Client: The target is the flagellar export chaperone FliS from Hyphomicrobiales.

Target sequence: MFYEQARRSYENQETNFVEQTEDQHEIVRLILKELRKHLTIIVSDREIELSEQARHYSKAFTALHLLLSSIDTEKGGEISENLVTLYLYIQQQLIDGRTREEFTGDKNIVNIVADLLEAWENIR

Starting minibinder: EEEEEKIEEAVEQFKELMKEANEKLDKADSDDDVEEIIMELLAGLSEVLKKVPSALAAFAKALLQ

Folding the sequences together gives this model.
Amino acid sequence: MFYEQARRSYENQETNFVEQTEDQHEIVRLILKELRKHLTIIVSDREIELSEQARHYSKAFTALHLLLSSIDTEKGGEISENLVTLYLYIQQQLIDGRTREEFTGDKNIVNIVADLLEAWENIR
Amino acid sequence: EEEEEKIEEAVEQFKELMKEANEKLDKADSDDDVEEIIMELLAGLSEVLKKVPSALAAFAKALLQ
């Protein structure tokens, strides 16, 4: 259920989020690329040292925070609120799924971000 | 120029906050501690962005490093 809501929010963002300036478009693109990179590592089956895991987690959380900070929910309406919900879902999965060995949360969060990044790059 | 200096200072604060969070996460023994560490990191980042809102782009680029 939540995944379907996230997917619909992602599709709505593509249609209605295009109004941003070139600088903001590039900023969001960079942040989404970083988020995808670190999420991909976090959800993988590879063993990594705890210090490397911590770096990927902190960068993923920071990326999510910057994305959330860039959203104007007062002007963006329901589409912006759906993005907030989507980013908060990913954030909660990272918190709940972190273990010393493997990620136990929803690994689909990588696909969610990958789809969002692809759509974002095509809106230009 | 003065704005650029403020942005550079903000980026250094950003890097220190990340370094502190990484060290705490490396030592964390439980998932409950992780949530507290992340909440502290994000609160710190929010404070820096309040002081220098124009630093957002620089923070995005600093994530690459």

Consultant: All structures and binding effects discussed here are computed predictions, not measurements.

Client: The first design puts methionine in place of Asp31 on the binder's second helix and phenylalanine in place of Leu63 on its third. Asp31 grazes target Arg98 and Thr99, while Leu63 rests against target Glu34, Lys59, Thr62 and Ala63. What happens?

Consultant: Computed binding goes up sharply, making this the best design so far. Met31 nestles among target Leu50, Gln53, Tyr57, Arg98 and Arg100. Phe63 keeps leucine's neighbours and adds target Leu66, though a backbone hydrogen bond to target Lys59 disappears. Both probably bury more nonpolar surface, but this design cannot separate their contributions.

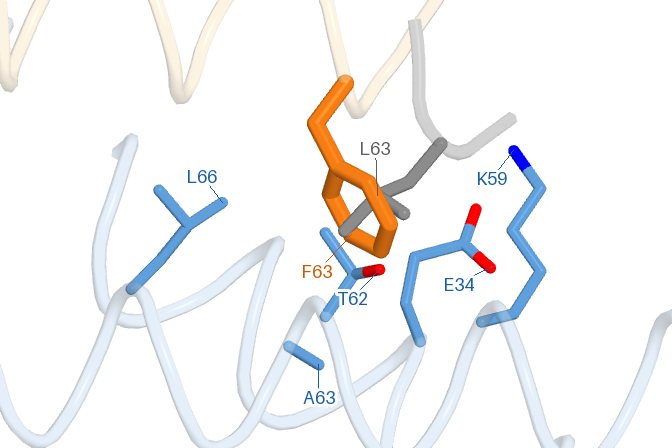
Phenylalanine in place of Leu63 near target Lys59, Thr62 and Leu66, with the old side chain gray, the new one orange and target residues blue. Dashes in these pictures mark polar contacts in a single prediction; only those that persist from model to model count as bonds in the text.

Client: Building on that, what about alanine in place of Leu42 and isoleucine in place of Leu64? Leu42, on the second helix, contacts target Phe61 and His65; Leu64, on the third, meets target Leu30 and Ile31.

Consultant: The design ranks far worse, so both leucines stay. Ile64 keeps the same partners, but Ala42 only brushes target His65. Lost packing against the two target rings is a likely contributor.

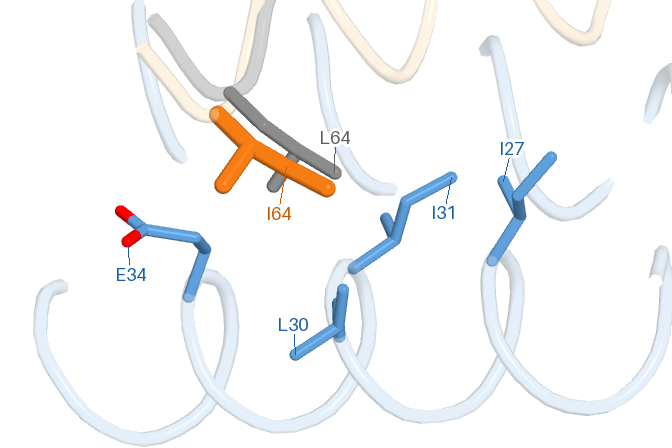
Isoleucine in place of Leu64, beside target Leu30 and Ile31.

Client: Suppose the third helix has phenylalanine in place of Leu56 and leucine in place of Phe63. Leu56 lies against target Ser69 and Ser70, and Phe63 against target Glu34, Lys59, Thor62, Ala63 and Leu66.

Consultant: Predicted binding is much weaker, and neither is kept. Phe56 reaches target Ile27, Ile31, Leu66 and Ser70, while Leu63 no longer packs against target Glu34 or Lys59. Leucine may underfill its site, or the new ring may crowd its surroundings.

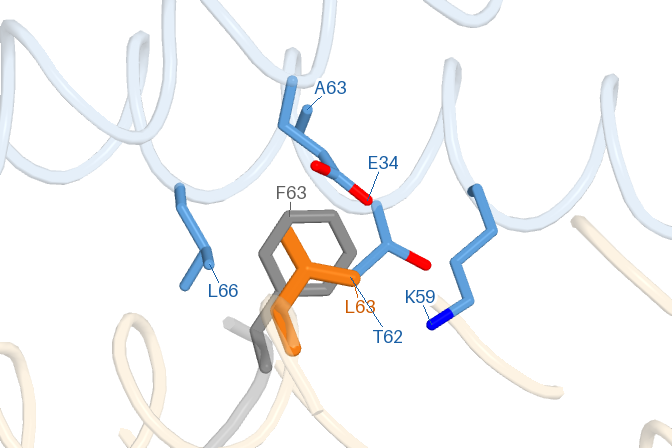
Leucine in place of Phe63, among target Glu34, Lys59, Thr62 and Leu66.

Client: And alanine in place of Leu42 alone, where leucine meets target Phe61 and His65?

Consultant: The modelled interaction gets weaker, so Leu42 remains. Alanine again just skims target His65 and seems too short to cover this patch. The drop is smaller than with the earlier pair, suggesting that Ile64 carries its own cost there.

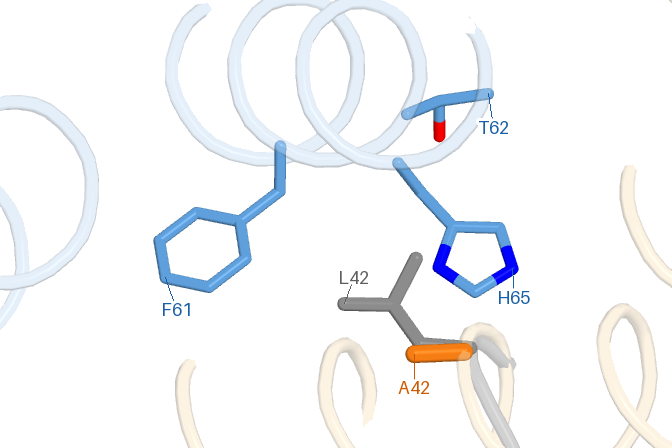
Alanine in place of Leu42, facing target Phe61, Thr62 and His65.

Client: What does aspartate in place of Phe63 do? The ring sits among target Glu34, Lys59, Thr62, Ala63 and Leu66.

Consultant: Computed binding goes down steeply, and Phe63 stays. No reliable bound arrangement emerges, so there are no new contacts to describe. A small, negatively charged group is probably costly to bury in this partly nonpolar site, especially near target Glu34.

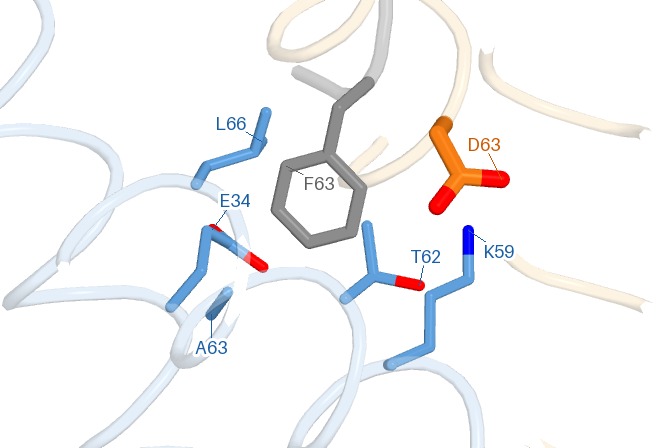
Aspartate in place of Phe63, with target Glu34, Lys59, Ala63 and Leu66.

Client: On the first helix, Asn22 leans on target Arg55. How does glutamine in place of Asn22 fare?

Consultant: Predicted binding is essentially unchanged, and asparagine is retained. Gln22 has little contact with target Arg55, which also loses its salt bridge to binder Asp26. These contacts appear to contribute little.

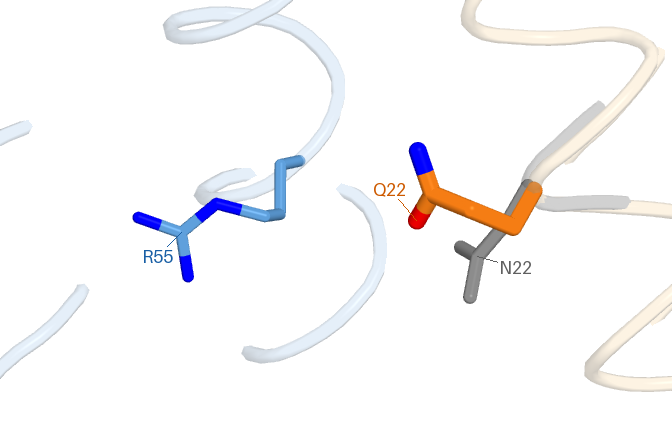
Glutamine in place of Asn22, next to target Arg55.

Client: Next come methionine in place of Leu41 on the second helix and phenylalanine in place of Ala57 on the third. Both old residues make only glancing contact, Leu41 with target Ser58 and Thr62, Ala57 with target Ile27.

Consultant: This ranks better, and both substitutions join the best design so far. Met41 is as peripheral as leucine, whereas Phe57 settles against target Gln24 and Ile27. The ring's longer reach is a plausible reason, although neither substitution appears alone.

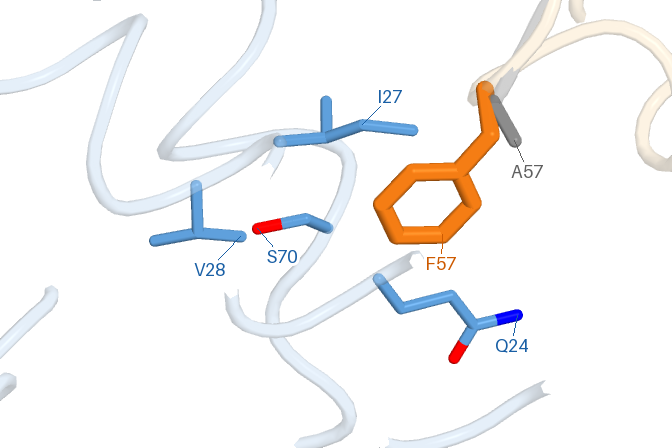
Phenylalanine in place of Ala57, near target Gln24 and Ile27.

Client: How about glutamine in place of Leu25 with glutamate in place of Met31? Leu25, on the first helix, touches target Ala54, and Met31 touches target Leu50, Gln53, Tyr57 and Arg98.

Consultant: The pair is predicted to diminish binding greatly and is dropped. Gln25 keeps its contact and adds a hydrogen bond to target Ser58. Glu31 shifts to the target loop at Thr99 and Arg100, hydrogen bonding to the latter's backbone. The new bonds may not repay the loss of nonpolar packing around target Leu50 and Tyr57.

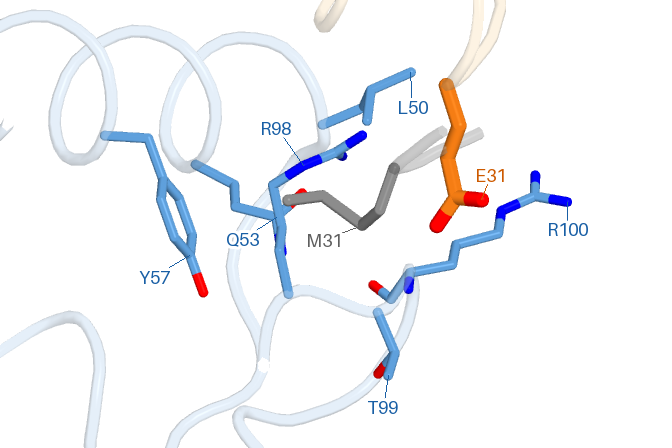
Glutamate in place of Met31, with target Leu50, Tyr57, Thr99 and Arg100.

Client: Near the binder's C-terminus, consider tryptophan in place of Lys61 and methionine in place of Leu64. Both old residues contact target Ile27, and Leu64 also meets target Leu30 and Ile31.

Consultant: Predicted binding is weaker, so neither carries forward. Trp61 covers target Ile27 and Leu30, while Met64 trades target Ile27 for Glu34. The contacts offer no clear explanation, though flexible methionine may fit less snugly than leucine.

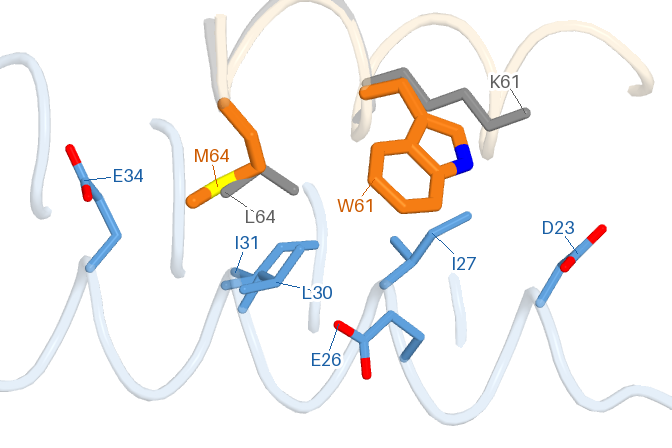
Tryptophan in place of Lys61 and methionine in place of Leu64, near target Ile27, Leu30, Ile31 and Glu34.

Client: What about just lysine in place of Leu64, which rests on target Ile27, Leu30 and Ile31?

Consultant: Computed binding goes down, and leucine stays. Lys64 still touches target Leu30 and forms a salt bridge with target Glu34, but leaves both isoleucines. A charge pair competing with water probably cannot replace that hydrophobic contact.

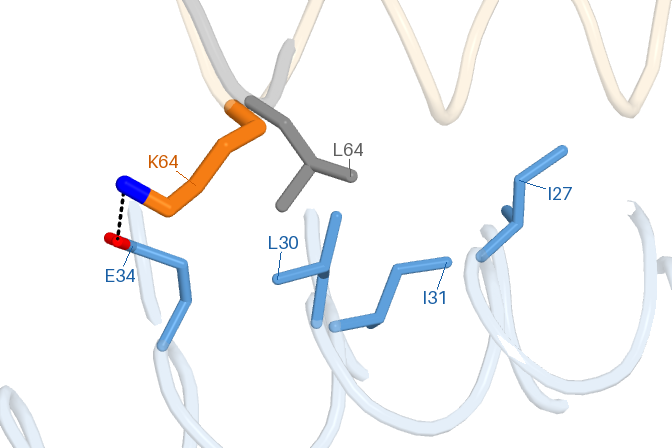
Lysine in place of Leu64, beside target Ile27, Leu30, Ile31 and Glu34.

Client: Another design has tyrosine in place of Met31 and valine in place of Ala60. Met31 contacts target Leu50, Gln53, Tyr57 and Arg98; Ala60, on the third helix, lightly touches target Ile27, Ile31 and Leu66.

Consultant: The modelled interaction gets much weaker, and both are set aside. Tyr31 adds target Thr99 and Arg100, and Val60 presses against alanine's neighbours. However, binder Phe57 loses its packing with target Gln24, and binder Lys61 with target Ile27. Extra bulk may nudge the third helix out of place, but either substitution could be responsible.

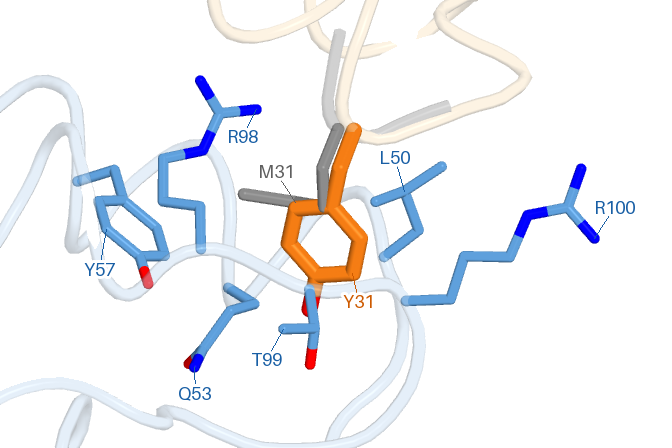
Tyrosine in place of Met31, among target Leu50, Gln53, Tyr57 and Arg98.

Client: On the second helix, Glu35 lies along target Arg98 and forms a salt bridge with it. What follows from leucine in place of Glu35?

Consultant: That substitution is predicted to boost binding and enters the best design so far. Leu35 gives up the salt bridge but still touches target Arg98, and adds target Phe61 and Ile95. Covering those hydrophobic side chains is apparently worth more than the charge pair.

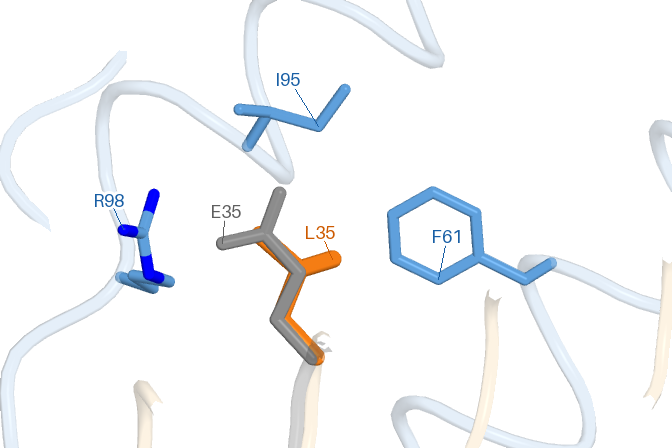
Leucine in place of Glu35, near target Phe61, Ile95 and Arg98.

Client: And glutamine in place of Leu42, which sits against target Phe61 and His65?

Consultant: The design ranks about the same, so Leu42 is retained. Gln42 keeps both contacts and hydrogen bonds to target Thr62 and His65. Taken with alanine, this suggests that reach matters here, and that a polar group is tolerated when it finds partners.

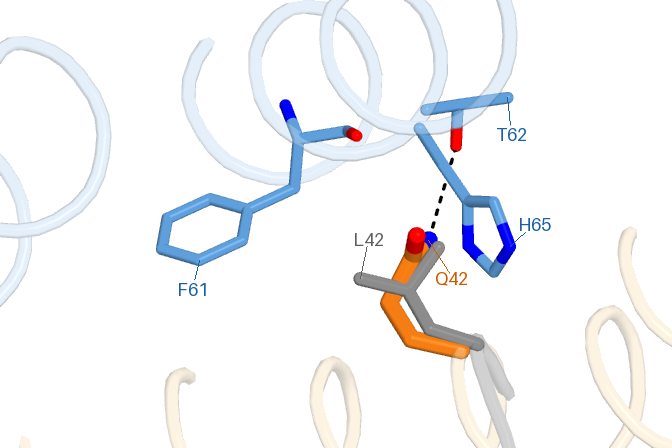
Glutamine in place of Leu42, facing target Phe61, Thr62 and His65.

Client: What of glutamine in place of Met18 and proline in place of Phe57? Met18, on the first helix, grazes target Thr62; Phe57 rests on target Gln24 and Ile27.

Consultant: Computed binding holds roughly steady, and neither is adopted. Gln18 remains marginal, and Pro57 only skims target Ile27. Losing the ring's contacts at no evident cost casts doubt on Phe57 as the source of the earlier gain, unless something in this pair compensates.

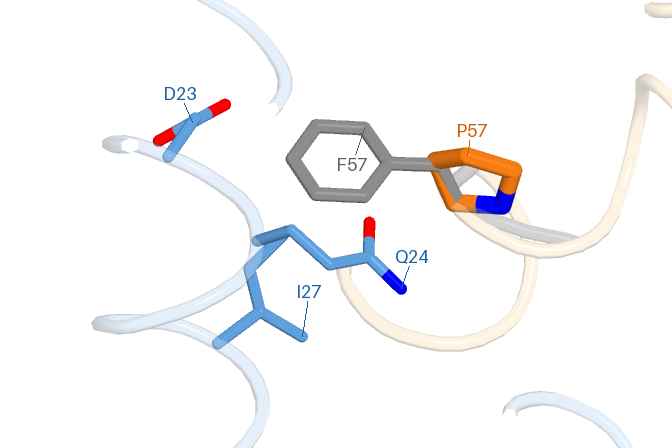
Proline in place of Phe57, near target Asp23, Gln24 and Ile27.

Client: The third helix's Phe59 scarcely reaches target Leu66. How does isoleucine in place of Phe59 compare?

Consultant: Predicted binding is stronger, so the best design so far now includes Ile59. It has equally little contact with target Leu66. Elsewhere, binder Phe14 gains target Thr62 and binder Phe63 loses target Glu34. The binder's helices may settle differently, but the direct contacts do not explain the gain.

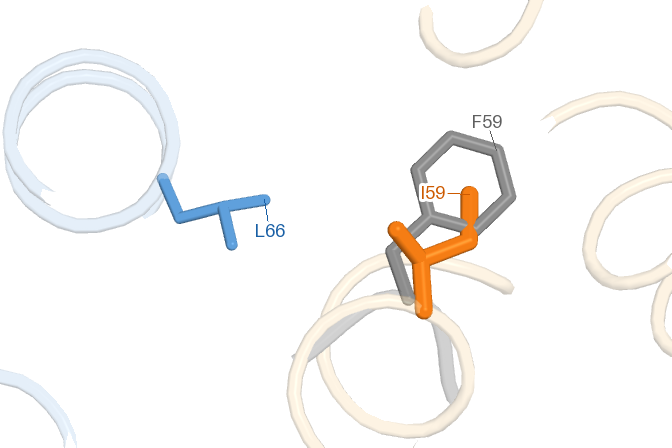
Isoleucine in place of Phe59, beside target Leu66.

Client: What happens with tyrosine in place of Ile38? That second-helix residue fits against target Tyr57, Ser58 and Phe61.

Consultant: The design ranks far worse, and Ile38 stays. Tyr38 hydrogen bonds to target Thr62 and the backbone of target Phe61, but leaves target Tyr57. Binder Met39 and Leu42 both lose their packing with target Phe61, suggesting that the larger ring disrupts a closely fitted cluster.

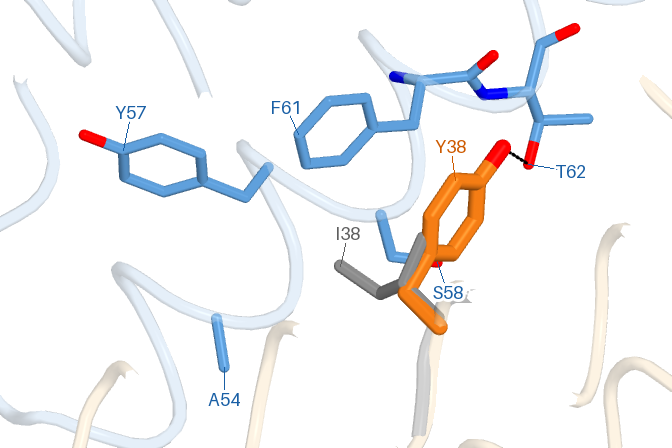
Tyrosine in place of Ile38, among target Tyr57, Ser58, Phe61 and Thr62.

Client: Which design is best overall?

Consultant: The one carrying Met31, Leu35, Met41, Phe57, Ile59 and Phe63. It ranks far better than the start, and its interface is predicted with confidence.

Final sequence: EEEEEKIEEAVEQFKELMKEANEKLDKADSMDDVLEIIMEMLAGLSEVLKKVPSALFAIAKAFLQ

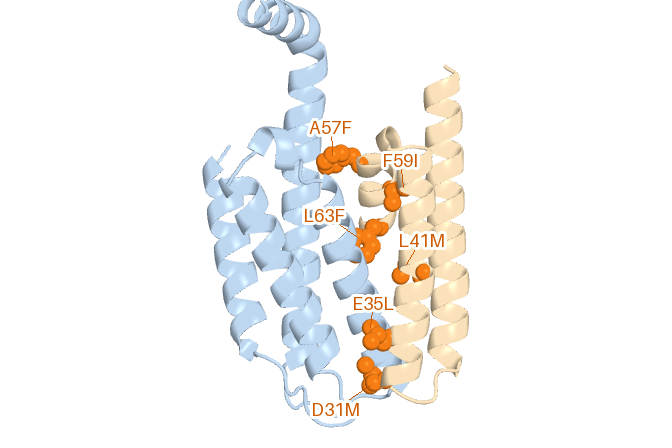
The whole final complex, with the target pale blue, the binder pale orange and side chains that differ from the start as orange spheres.

Client: So what does this target want from a binder?

Consultant: The predictions favor well-fitted hydrophobic side chains on the binder's second and third helices. On the second, that means leucine at 35 against target Phe61 and Ile95, compact isoleucine at 38, and leucine or glutamine at 42 to reach target Phe61 and His65. Methionine at 31 appears to suit target Leu50 and Tyr57, though that position never changes alone.

On the third helix, they favor phenylalanine at 63 near target Ala63 and Leu66, and leucine at 64 over target Ile27, Leu30 and Ile31. Isoleucine at 59 helps for unclear reasons, while binder positions 18, 22 and 57 look tolerant.

They disfavor aspartate at 63, lysine at 64, alanine at 42 and a bulky tyrosine at 38. Across these models, a new hydrogen bond or salt bridge is a poor trade when it costs hydrophobic packing.